# Fitting a nanobody to a charged helical face of a lipoprotein

The site on this target, a lipoprotein, posed a mixed chemical problem. Its helices and an adjoining loop displayed several glutamates, interspersed with lysines and with aromatic and aliphatic side chains. A binder had to cover the nonpolar patches without leaving the charges between them cut off from water and unpaired.

Target sequence: MKALAALSLTLLLTACMSNDVQKAENTLKLFHCTGIESSQMQHNSVTQYYEHSLYSSKSKAESYIEQYKNGEESFEIPLSEVVTQQYELYKSACQNLGGIPAKEPS

Starting nanobody: EVQLVESGGGVVQPGGSLRLSCAASGFTIESLILYWYRQAAGIERELIASIDERRRAWYVDSVKGRFTISRDNSENTMYLQMNSLRAEDTGLYYCTAERLLMRGDRLGSIQYWGQGTLVTVSS

Predicted complex (target, then binder):
């Protein structure tokens, strides 16, 4: 009860290594961008660059998490920090497309 | 030795189809992000399609609906199916594979490139 109340719960029943994975997966939930009106958007090389950046930053965040879970890399920085760096790219691309990035976790 | 080798390029008429292959040797593609680029004479190399390790694809607007990127990890090969070809699709087509580096002193990636395969769409 207290551990759940202190925190947030819940999936923190696992080892310290999985705590970093959980933080990274929670950050991945912020990779969505709403409010892009495709009927008014001009499709040119600039918008295509940012559209690919949305796709690519999310794909790389997922790839980093999967590689970590598979034991394919040793990391000198936390996985959650790597994923946050990808989120900053995602957020920037979303904003440059006129979209609304996800709000901070509640 | 680490290599990507494209094949399947050639000369086709407008409206025709080609299937490009990109075979990797010396490494496996299973966890890598794969791309196709093309370069027409006198212009910069253009990214046209990408596919991640979960087989989710992205396409530039000019090829969307006509081209399909795919991967077969058991054959260590990526493909580009090109349909409804147009004169502006003429160019040298490169496949690439990206290995993400997760070391803290230099985050980034290693990108492996093929030599290219020529596609000519006669007008």
């Amino acid at each position: 009860m207290k551990a759940l109340a202190a925190l947030s719960l819940t999936l923190l029943l696992t080892a310290c290594m999985s705590n970093d994975v959980q933080k990274a997966e929670n950050t991945l939930k912020l990779f969505h961008c709403t409010g892009i009106e495709s009927s008014q958007m001009q499709h040119n090389s600039v918008t295509q660059y940012y559209e690919h950046s949305l796709y690519s930053s999310k794909s790389k965040a997922e790839s980093y998490i999967e590689q970590y879970k598979n034991g394919e890399e040793s990391f000198e920085i936390p996985l959650s920090e790597v994923v946050t760096q990808q989120y900053e790219l995602y957020k920037s691309a979303c904003q440059n497309l006129g979209g609304i990035p996800a709000k901070e976790p509640s | 030795e680490v290599q990507l080798v494209e094949s399947g390029g050639g000369v086709v008429q407008p409206g025709g189809s080609l299937r490009l292959s990109c075979a990797a040797s010396g490494f496996t593609i299973e966890s890598l992000i794969l791309y196709w680029y093309r370069q027409a004479a006198g212009i910069e190399r253009e990214l046209i399609a990408s596919i991640d390790e979960r087989r989710r694809a992205w396409y530039v607007d000019s090829v969307k609906g006509r081209f399909t990127i795919s991967r077969d990890n058991s054959e260590n090969t990526m493909y580009l199916q090109m349909n409804s070809l147009r004169a502006e699709d003429t160019g040298l087509y490169y496949c690439t594979a990206e290995r993400l580096l997760m070391r803290g002193d230099r985050l980034g990636s290693i990108q492996y490139w093929g030599q290219g395969t020529l596609v000519t769409v006669s007008s």

Residues are numbered sequentially along each chain, not by an antibody scheme. All structures, and every verdict on whether a swap helped, hurt or left binding alone, came from computation rather than experiment. Each design was built on and compared with the best so far, called the incumbent.

1. The swap R54L replaced a CDR2 arginine that formed a salt bridge with the target's Glu62. Computed binding went down sharply, and the nanobody could no longer be placed reliably. Leucine cannot pair with a carboxylate, so the lost charge was a likely cause.

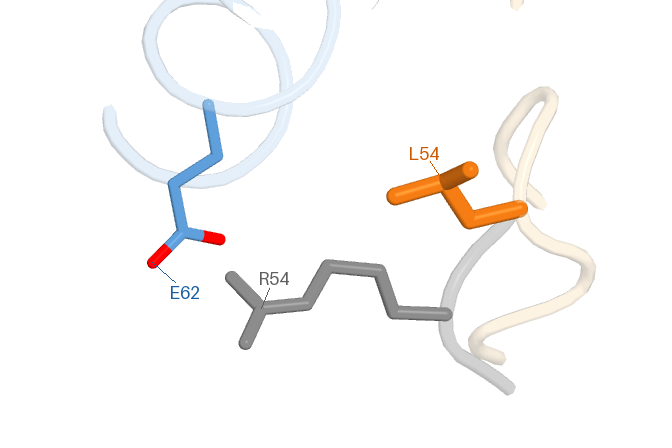
The R54L swap beside target Glu62, with the old side chain in gray, the new one in orange and the target in blue. The close-ups each come from a single predicted structure, whose polar contacts are dashed; a bond that most other predictions lack is treated as absent in the text.

2. In CDR3, D105Y removed an aspartate lying near the like-charged target Glu76. Predicted binding was essentially unchanged, and the starting design remained the incumbent. Tyr105 found no lasting partner, while a few contacts disappeared elsewhere, including that of binder Met102 with target Gln67. Any repulsion here had probably cost little.

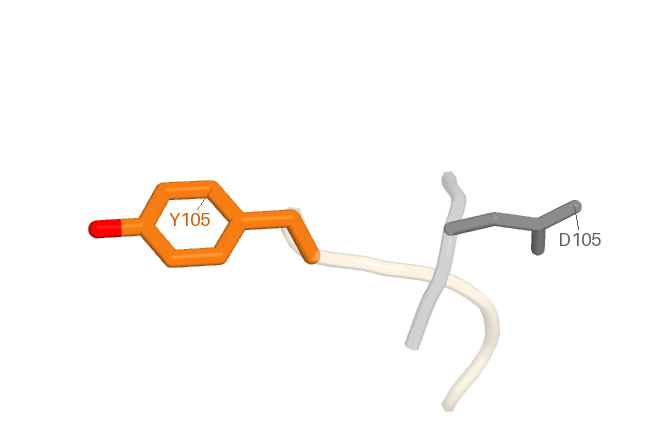
The D105Y swap, with the old binder laid onto the new pose and no target residue near enough to draw.

3. E30R reversed the charge of a CDR1 glutamate that had no stable contact with the target. This design was a better predicted binder and became the incumbent. Arg30 formed a salt bridge with target Glu72, and neighbouring binder Ser31 engaged target Ser63 and Gln67, although binder Met102 lost some packing. A positive charge facing the acidic loop plausibly drew CDR1 into the interface.

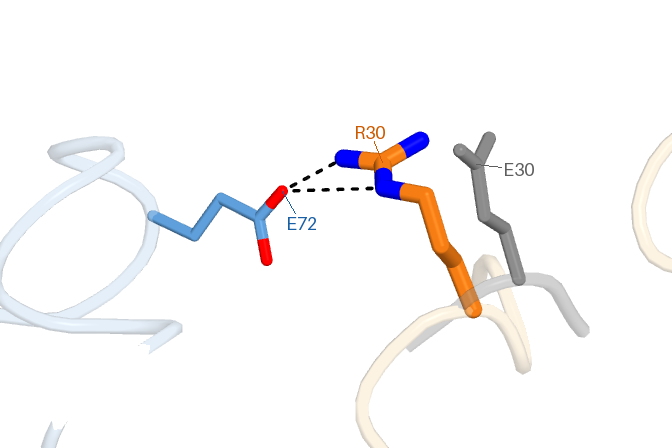
The E30R swap, shown with target Glu72.

4. W58I exchanged the CDR2 tryptophan that rested against target Gln48, His52 and Tyr55. The swap was predicted to weaken binding greatly, and no credible complex emerged. Isoleucine is also hydrophobic, which suggested that this patch needed the broad, flat indole ring.

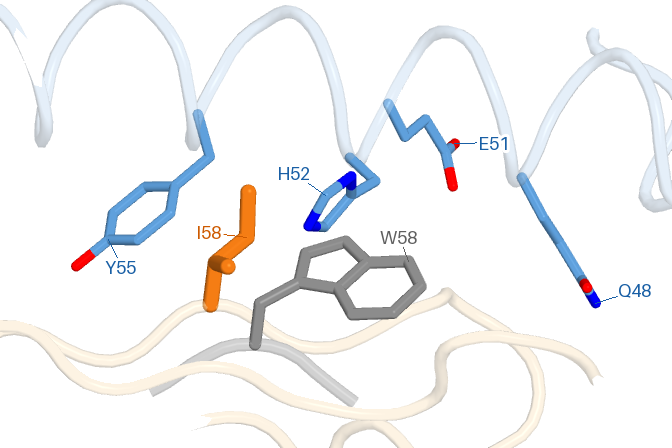
The W58I swap among target Gln48, Glu51, His52 and Tyr55.

5. R30G removed the side chain that paired with target Glu72. The result was a poorer predicted binder, so Arg30 stayed. Glycine made no persistent contact, supporting the idea that arginine contributed an attraction of its own beyond displacing a negative charge.

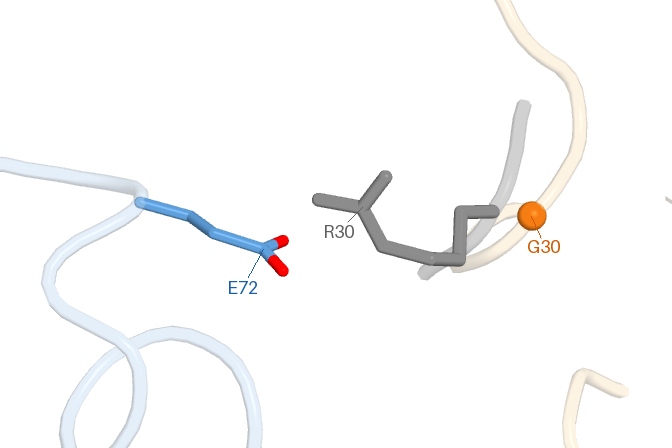
The R30G swap near target Glu72.

6. E53A/W58Q altered two CDR2 residues: Glu53, which lay against target Ser63, and Trp58, which covered target Gln48, His52 and Tyr55. Computed binding fell steeply, leaving no trustworthy arrangement to inspect. Design 4 made the missing tryptophan the main suspect, but the two swaps were not separated.

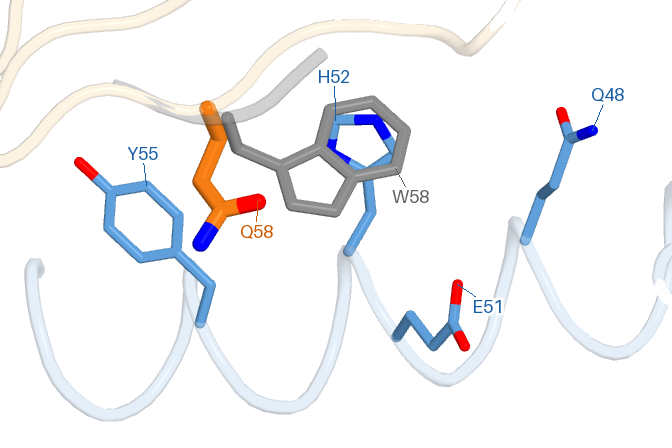
The W58Q swap with target Gln48, Glu51, His52 and Tyr55.

7. D52S/A57T also changed CDR2. Binder Asp52 hydrogen-bonded to target Ser59, shared a backbone hydrogen bond with target Tyr55 and sat near the negative target Glu62; binder Ala57 only grazed that tyrosine. Predicted binding held level, and neither swap was kept. Ser52 retained the backbone bond and the packing against Ser59, while Thr57 remained peripheral. Relief of repulsion may have been offset by losing the Ser59 hydrogen bond and the salt bridge from binder Glu98 to target Lys60.

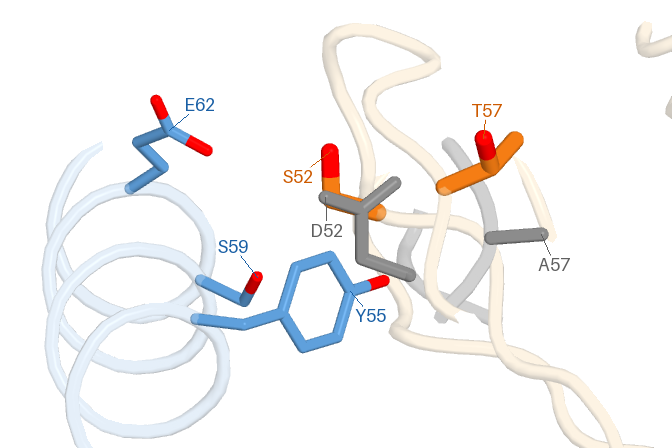
The D52S/A57T swaps beside target Tyr55, Ser59 and Glu62.

8. M102A shortened a CDR3 methionine that lay across Phe75, Glu76 and Ile77 of the target loop. The modelled interface improved, and this design took over as incumbent. Ala102 nestled against target Tyr64 and Phe75 and formed a backbone-to-backbone hydrogen bond with Glu76. Binder Arg99 gained a salt bridge to target Glu73, and binder Leu101 a backbone hydrogen bond with Tyr64, though CDR1 gave up some contacts. The smaller side chain apparently let the two main chains approach each other.

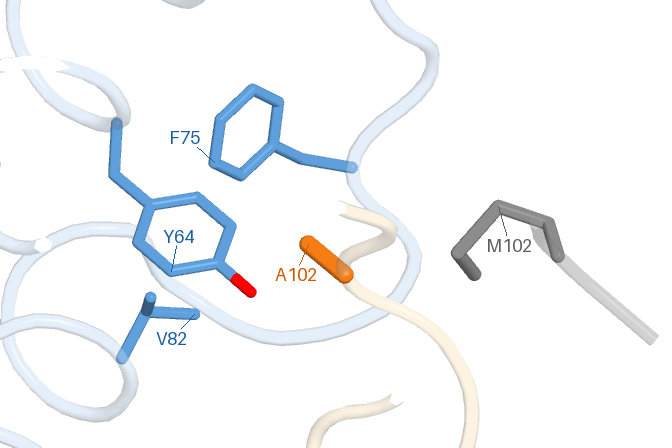
The M102A swap with target Tyr64, Phe75 and Val82, the old binder laid onto the new pose.

9. W58T put threonine in place of the ring that contacted target Gln48, His52 and Tyr55. It gave a far poorer predicted binder with no dependable placement. A small, branched side chain presumably could not span the surface that tryptophan covered.

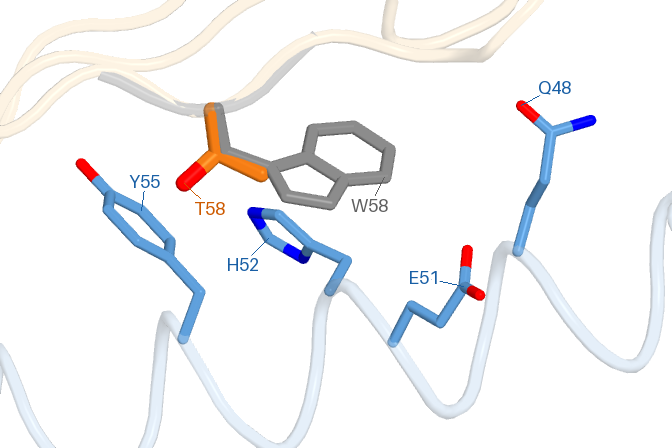
The W58T swap with target Gln48, Glu51, His52 and Tyr55, the variant laid onto the earlier design's pose.

10. L100I replaced a CDR3 leucine, lodged against target Lys60 and Tyr64, with its isomer. The modelled interface deteriorated severely. Ile100 still touched Tyr64 but lost Lys60, and binder Leu101 lost its backbone hydrogen bond with Tyr64. Isoleucine branches closer to the main chain, which may have disturbed the fit of CDR3 despite the equal volume.

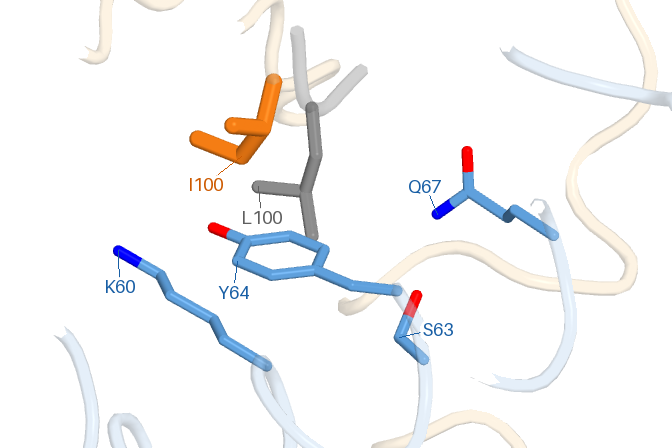
The L100I swap among target Lys60, Ser63, Tyr64 and Gln67.

11. Y35V trimmed a CDR1 tyrosine that only brushed target His52 and Lys60. The swap was predicted to impair binding heavily. Val35 kept a marginal contact with His52, and contacts shifted elsewhere, with binder Arg54 losing a salt bridge to target Glu66. The tyrosine's own contacts did not explain so large an effect; it may have supported the binding loops.

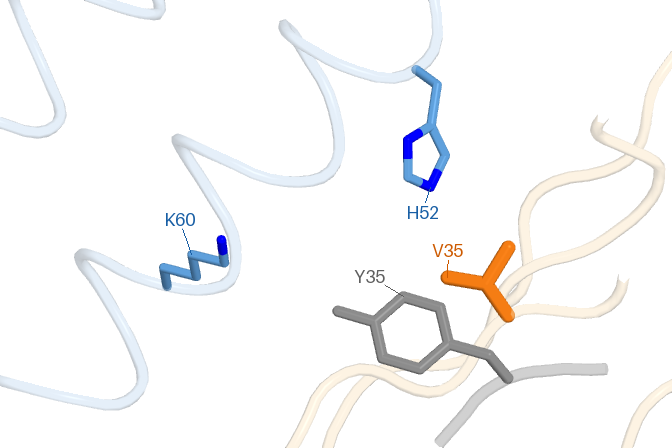
The Y35V swap near target His52 and Lys60.

12. I51Y/G104F enlarged two lightly engaged binder residues: Ile51 in CDR2, which skimmed target Tyr55, and Gly104 in CDR3, which skimmed target Glu76 and Ile77. Computed binding went down. Neither ring found substantial packing, and although binder Arg103 gained a salt bridge to Glu76, binder Arg99 lost its bridge to target Glu73. The added bulk seemed to earn nothing, but neither swap could be blamed individually.

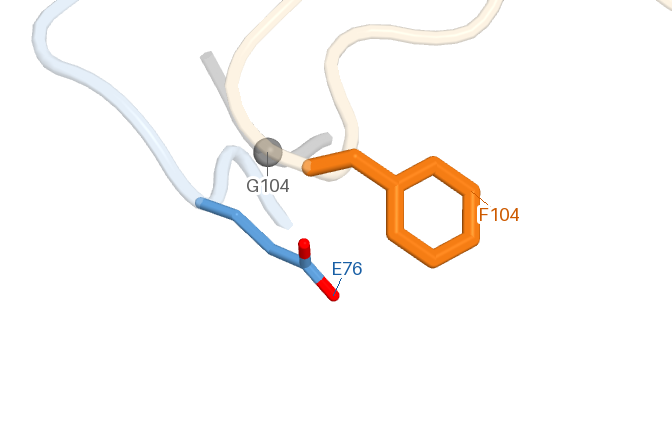
The G104F swap beside target Glu76.

13. D52S, now alone, replaced the aspartate that bonded with target Tyr55 and Ser59 close to target Glu62. Computed binding stayed about the same, and the incumbent was retained. Serine again kept the backbone bond and packing, while shedding both the Ser59 hydrogen bond and the repulsive charge. These effects, with gains in CDR1 and losses elsewhere in CDR2, appeared to cancel.

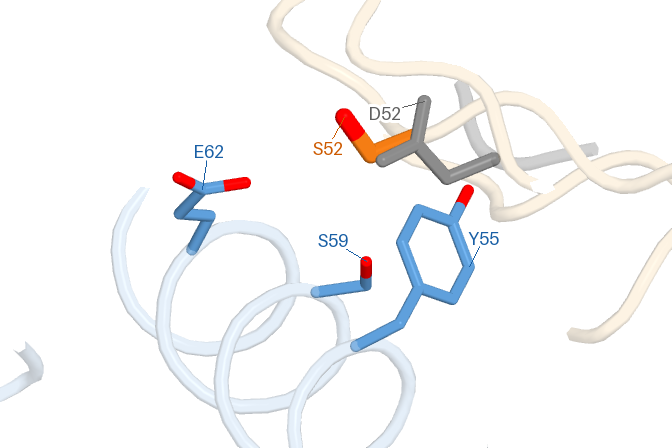
The D52S swap with target Tyr55, Ser59 and Glu62.

14. R103N neutralized a CDR3 arginine that leaned on target Glu76. This was a much poorer predicted binder. Asn103 still touched Glu76, but distant contacts were lost, including the hydrogen bond from binder Ser31 to target Glu72. Local packing did not account for the drop; arginine's longer-range attraction to the acidic loop might have.

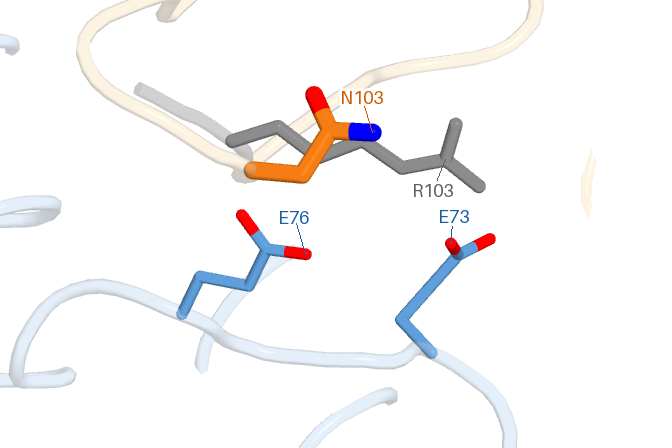
The R103N swap near target Glu73 and Glu76.

15. A102W placed tryptophan where alanine contacted target Tyr64 and Phe75 and bonded to the backbone of target Glu76. The swap was predicted to weaken binding. Trp102 traded those interactions for packing against target Ile77, and the salt bridge from binder Arg99 to target Glu73 disappeared. As with methionine, bulk probably held the loops apart.

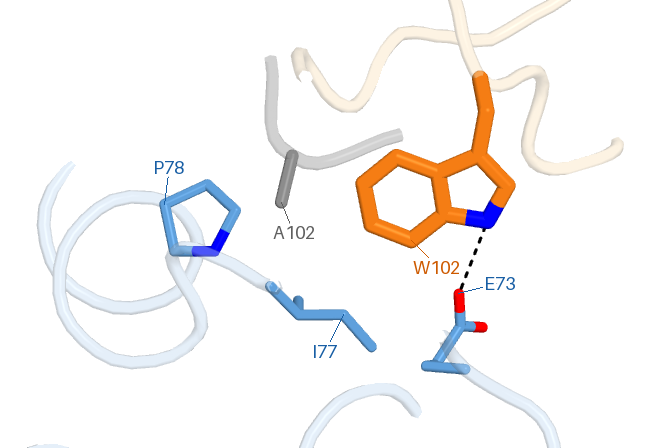
The A102W swap with target Glu73, Ile77 and Pro78, the old binder laid onto the new pose.

16. I51V/L100F shortened the isoleucine at the edge of target Tyr55 and enlarged the leucine on target Lys60 and Tyr64. The modelled interface deteriorated. Val51 gained a backbone hydrogen bond with Tyr55 and Phe100 kept both of leucine's partners, but binder Leu101 again lost its bond with Tyr64. That echo of design 10 suggested a shape requirement at position 100, although the paired swaps left the cause uncertain.

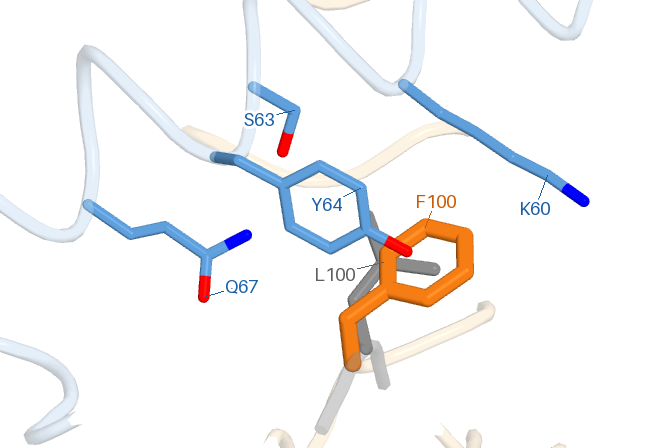
The L100F swap among target Lys60, Ser63, Tyr64 and Gln67.

17. D52S/E53V removed two adjacent CDR2 acids: Asp52, which contacted target Tyr55 and Ser59 near target Glu62, and Glu53, which touched and hydrogen-bonded to target Ser63. Computed binding went up, and both swaps were carried forward. Ser52 now hydrogen-bonded to Glu62, while Val53 sat against Glu62 and Ser63. Because D52S alone had been neutral on the same incumbent, the gain pointed to E53V, by itself or together with serine. Less negative charge probably let CDR2 settle against the acidic helix.

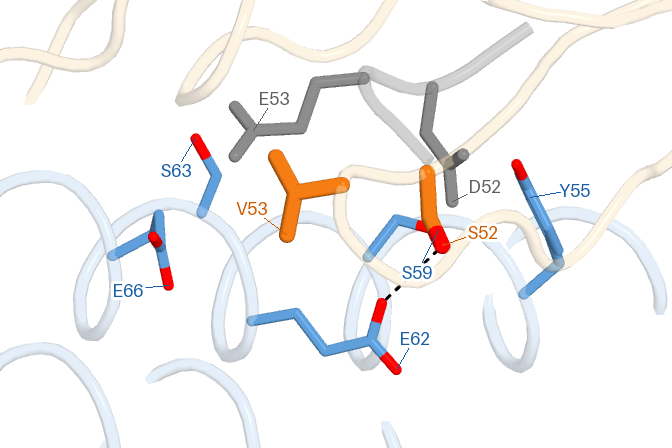
The D52S/E53V swaps with target Tyr55, Ser59, Glu62, Ser63 and Glu66.

18. S31K/A102Y replaced two small binder residues. Ser31 had hydrogen bonds with target Ser63, Asn70 and Glu72 and lay against target Glu66 and Gln67; Ala102 touched target Phe75 and had backbone hydrogen bonds with target Glu73, Glu76 and Ile77. The pair was predicted to impair binding greatly and was not kept. Lys31 touched only Asn70, and binder Arg30 lost its salt bridge. Tyr102 reached target Tyr64, Phe75, Ile77 and Val82 but forfeited the backbone bonds. Extra nonpolar contact evidently did not repay the lost polar interactions, though each swap's share was unknown.

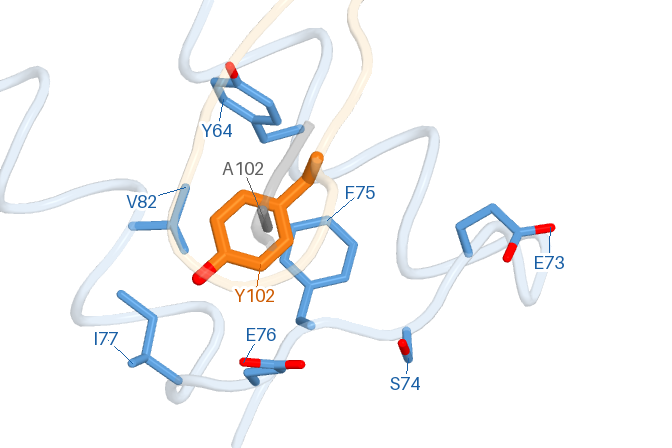
The A102Y swap with target Tyr64, Val82 and the loop from Glu73 to Ile77.

The best overall was design 17, which carried E30R/D52S/E53V/M102A. It was a far better predicted binder than the starting nanobody, and its interface was modelled with confidence.

Final nanobody: EVQLVESGGGVVQPGGSLRLSCAASGFTIRSLILYWYRQAAGIERELIASISVRRRAWYVDSVKGRFTISRDNSENTMYLQMNSLRAEDTGLYYCTAERLLARGDRLGSIQYWGQGTLVTVSS

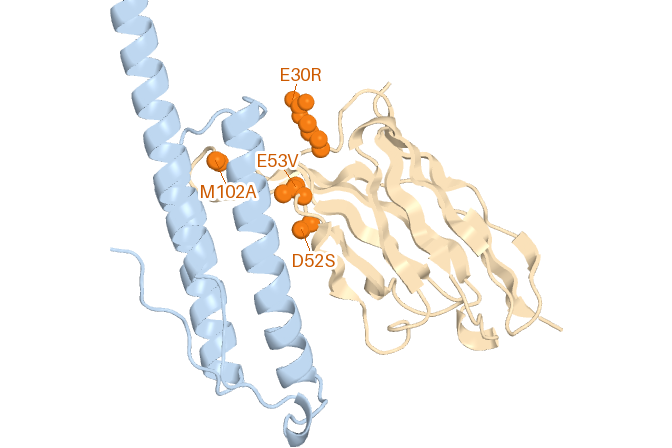
The whole final complex, with the target in pale blue, the binder in pale orange and the side chains that differ from the start as orange spheres.

Against this target, the predictions favored positive charge facing the glutamates, with arginine at binder positions 30, 54 and 103. In the final model these paired with target Glu72, Glu25 and Glu73, respectively. They also favored particular shapes on the helical face: binder Trp58 against target His52 and Tyr55, and binder Leu100 against target Lys60 and Tyr64, with binder Tyr35 retained despite its faint contacts.

Where the chains came close, the models preferred compact, uncharged binder residues: alanine at 102 to permit backbone pairing, serine and valine together at 52 and 53, and probably serine at 31. They disfavored removing the key arginines, shrinking Trp58 or Tyr35, reshaping Leu100, and crowding the target's loop with a large side chain at position 102.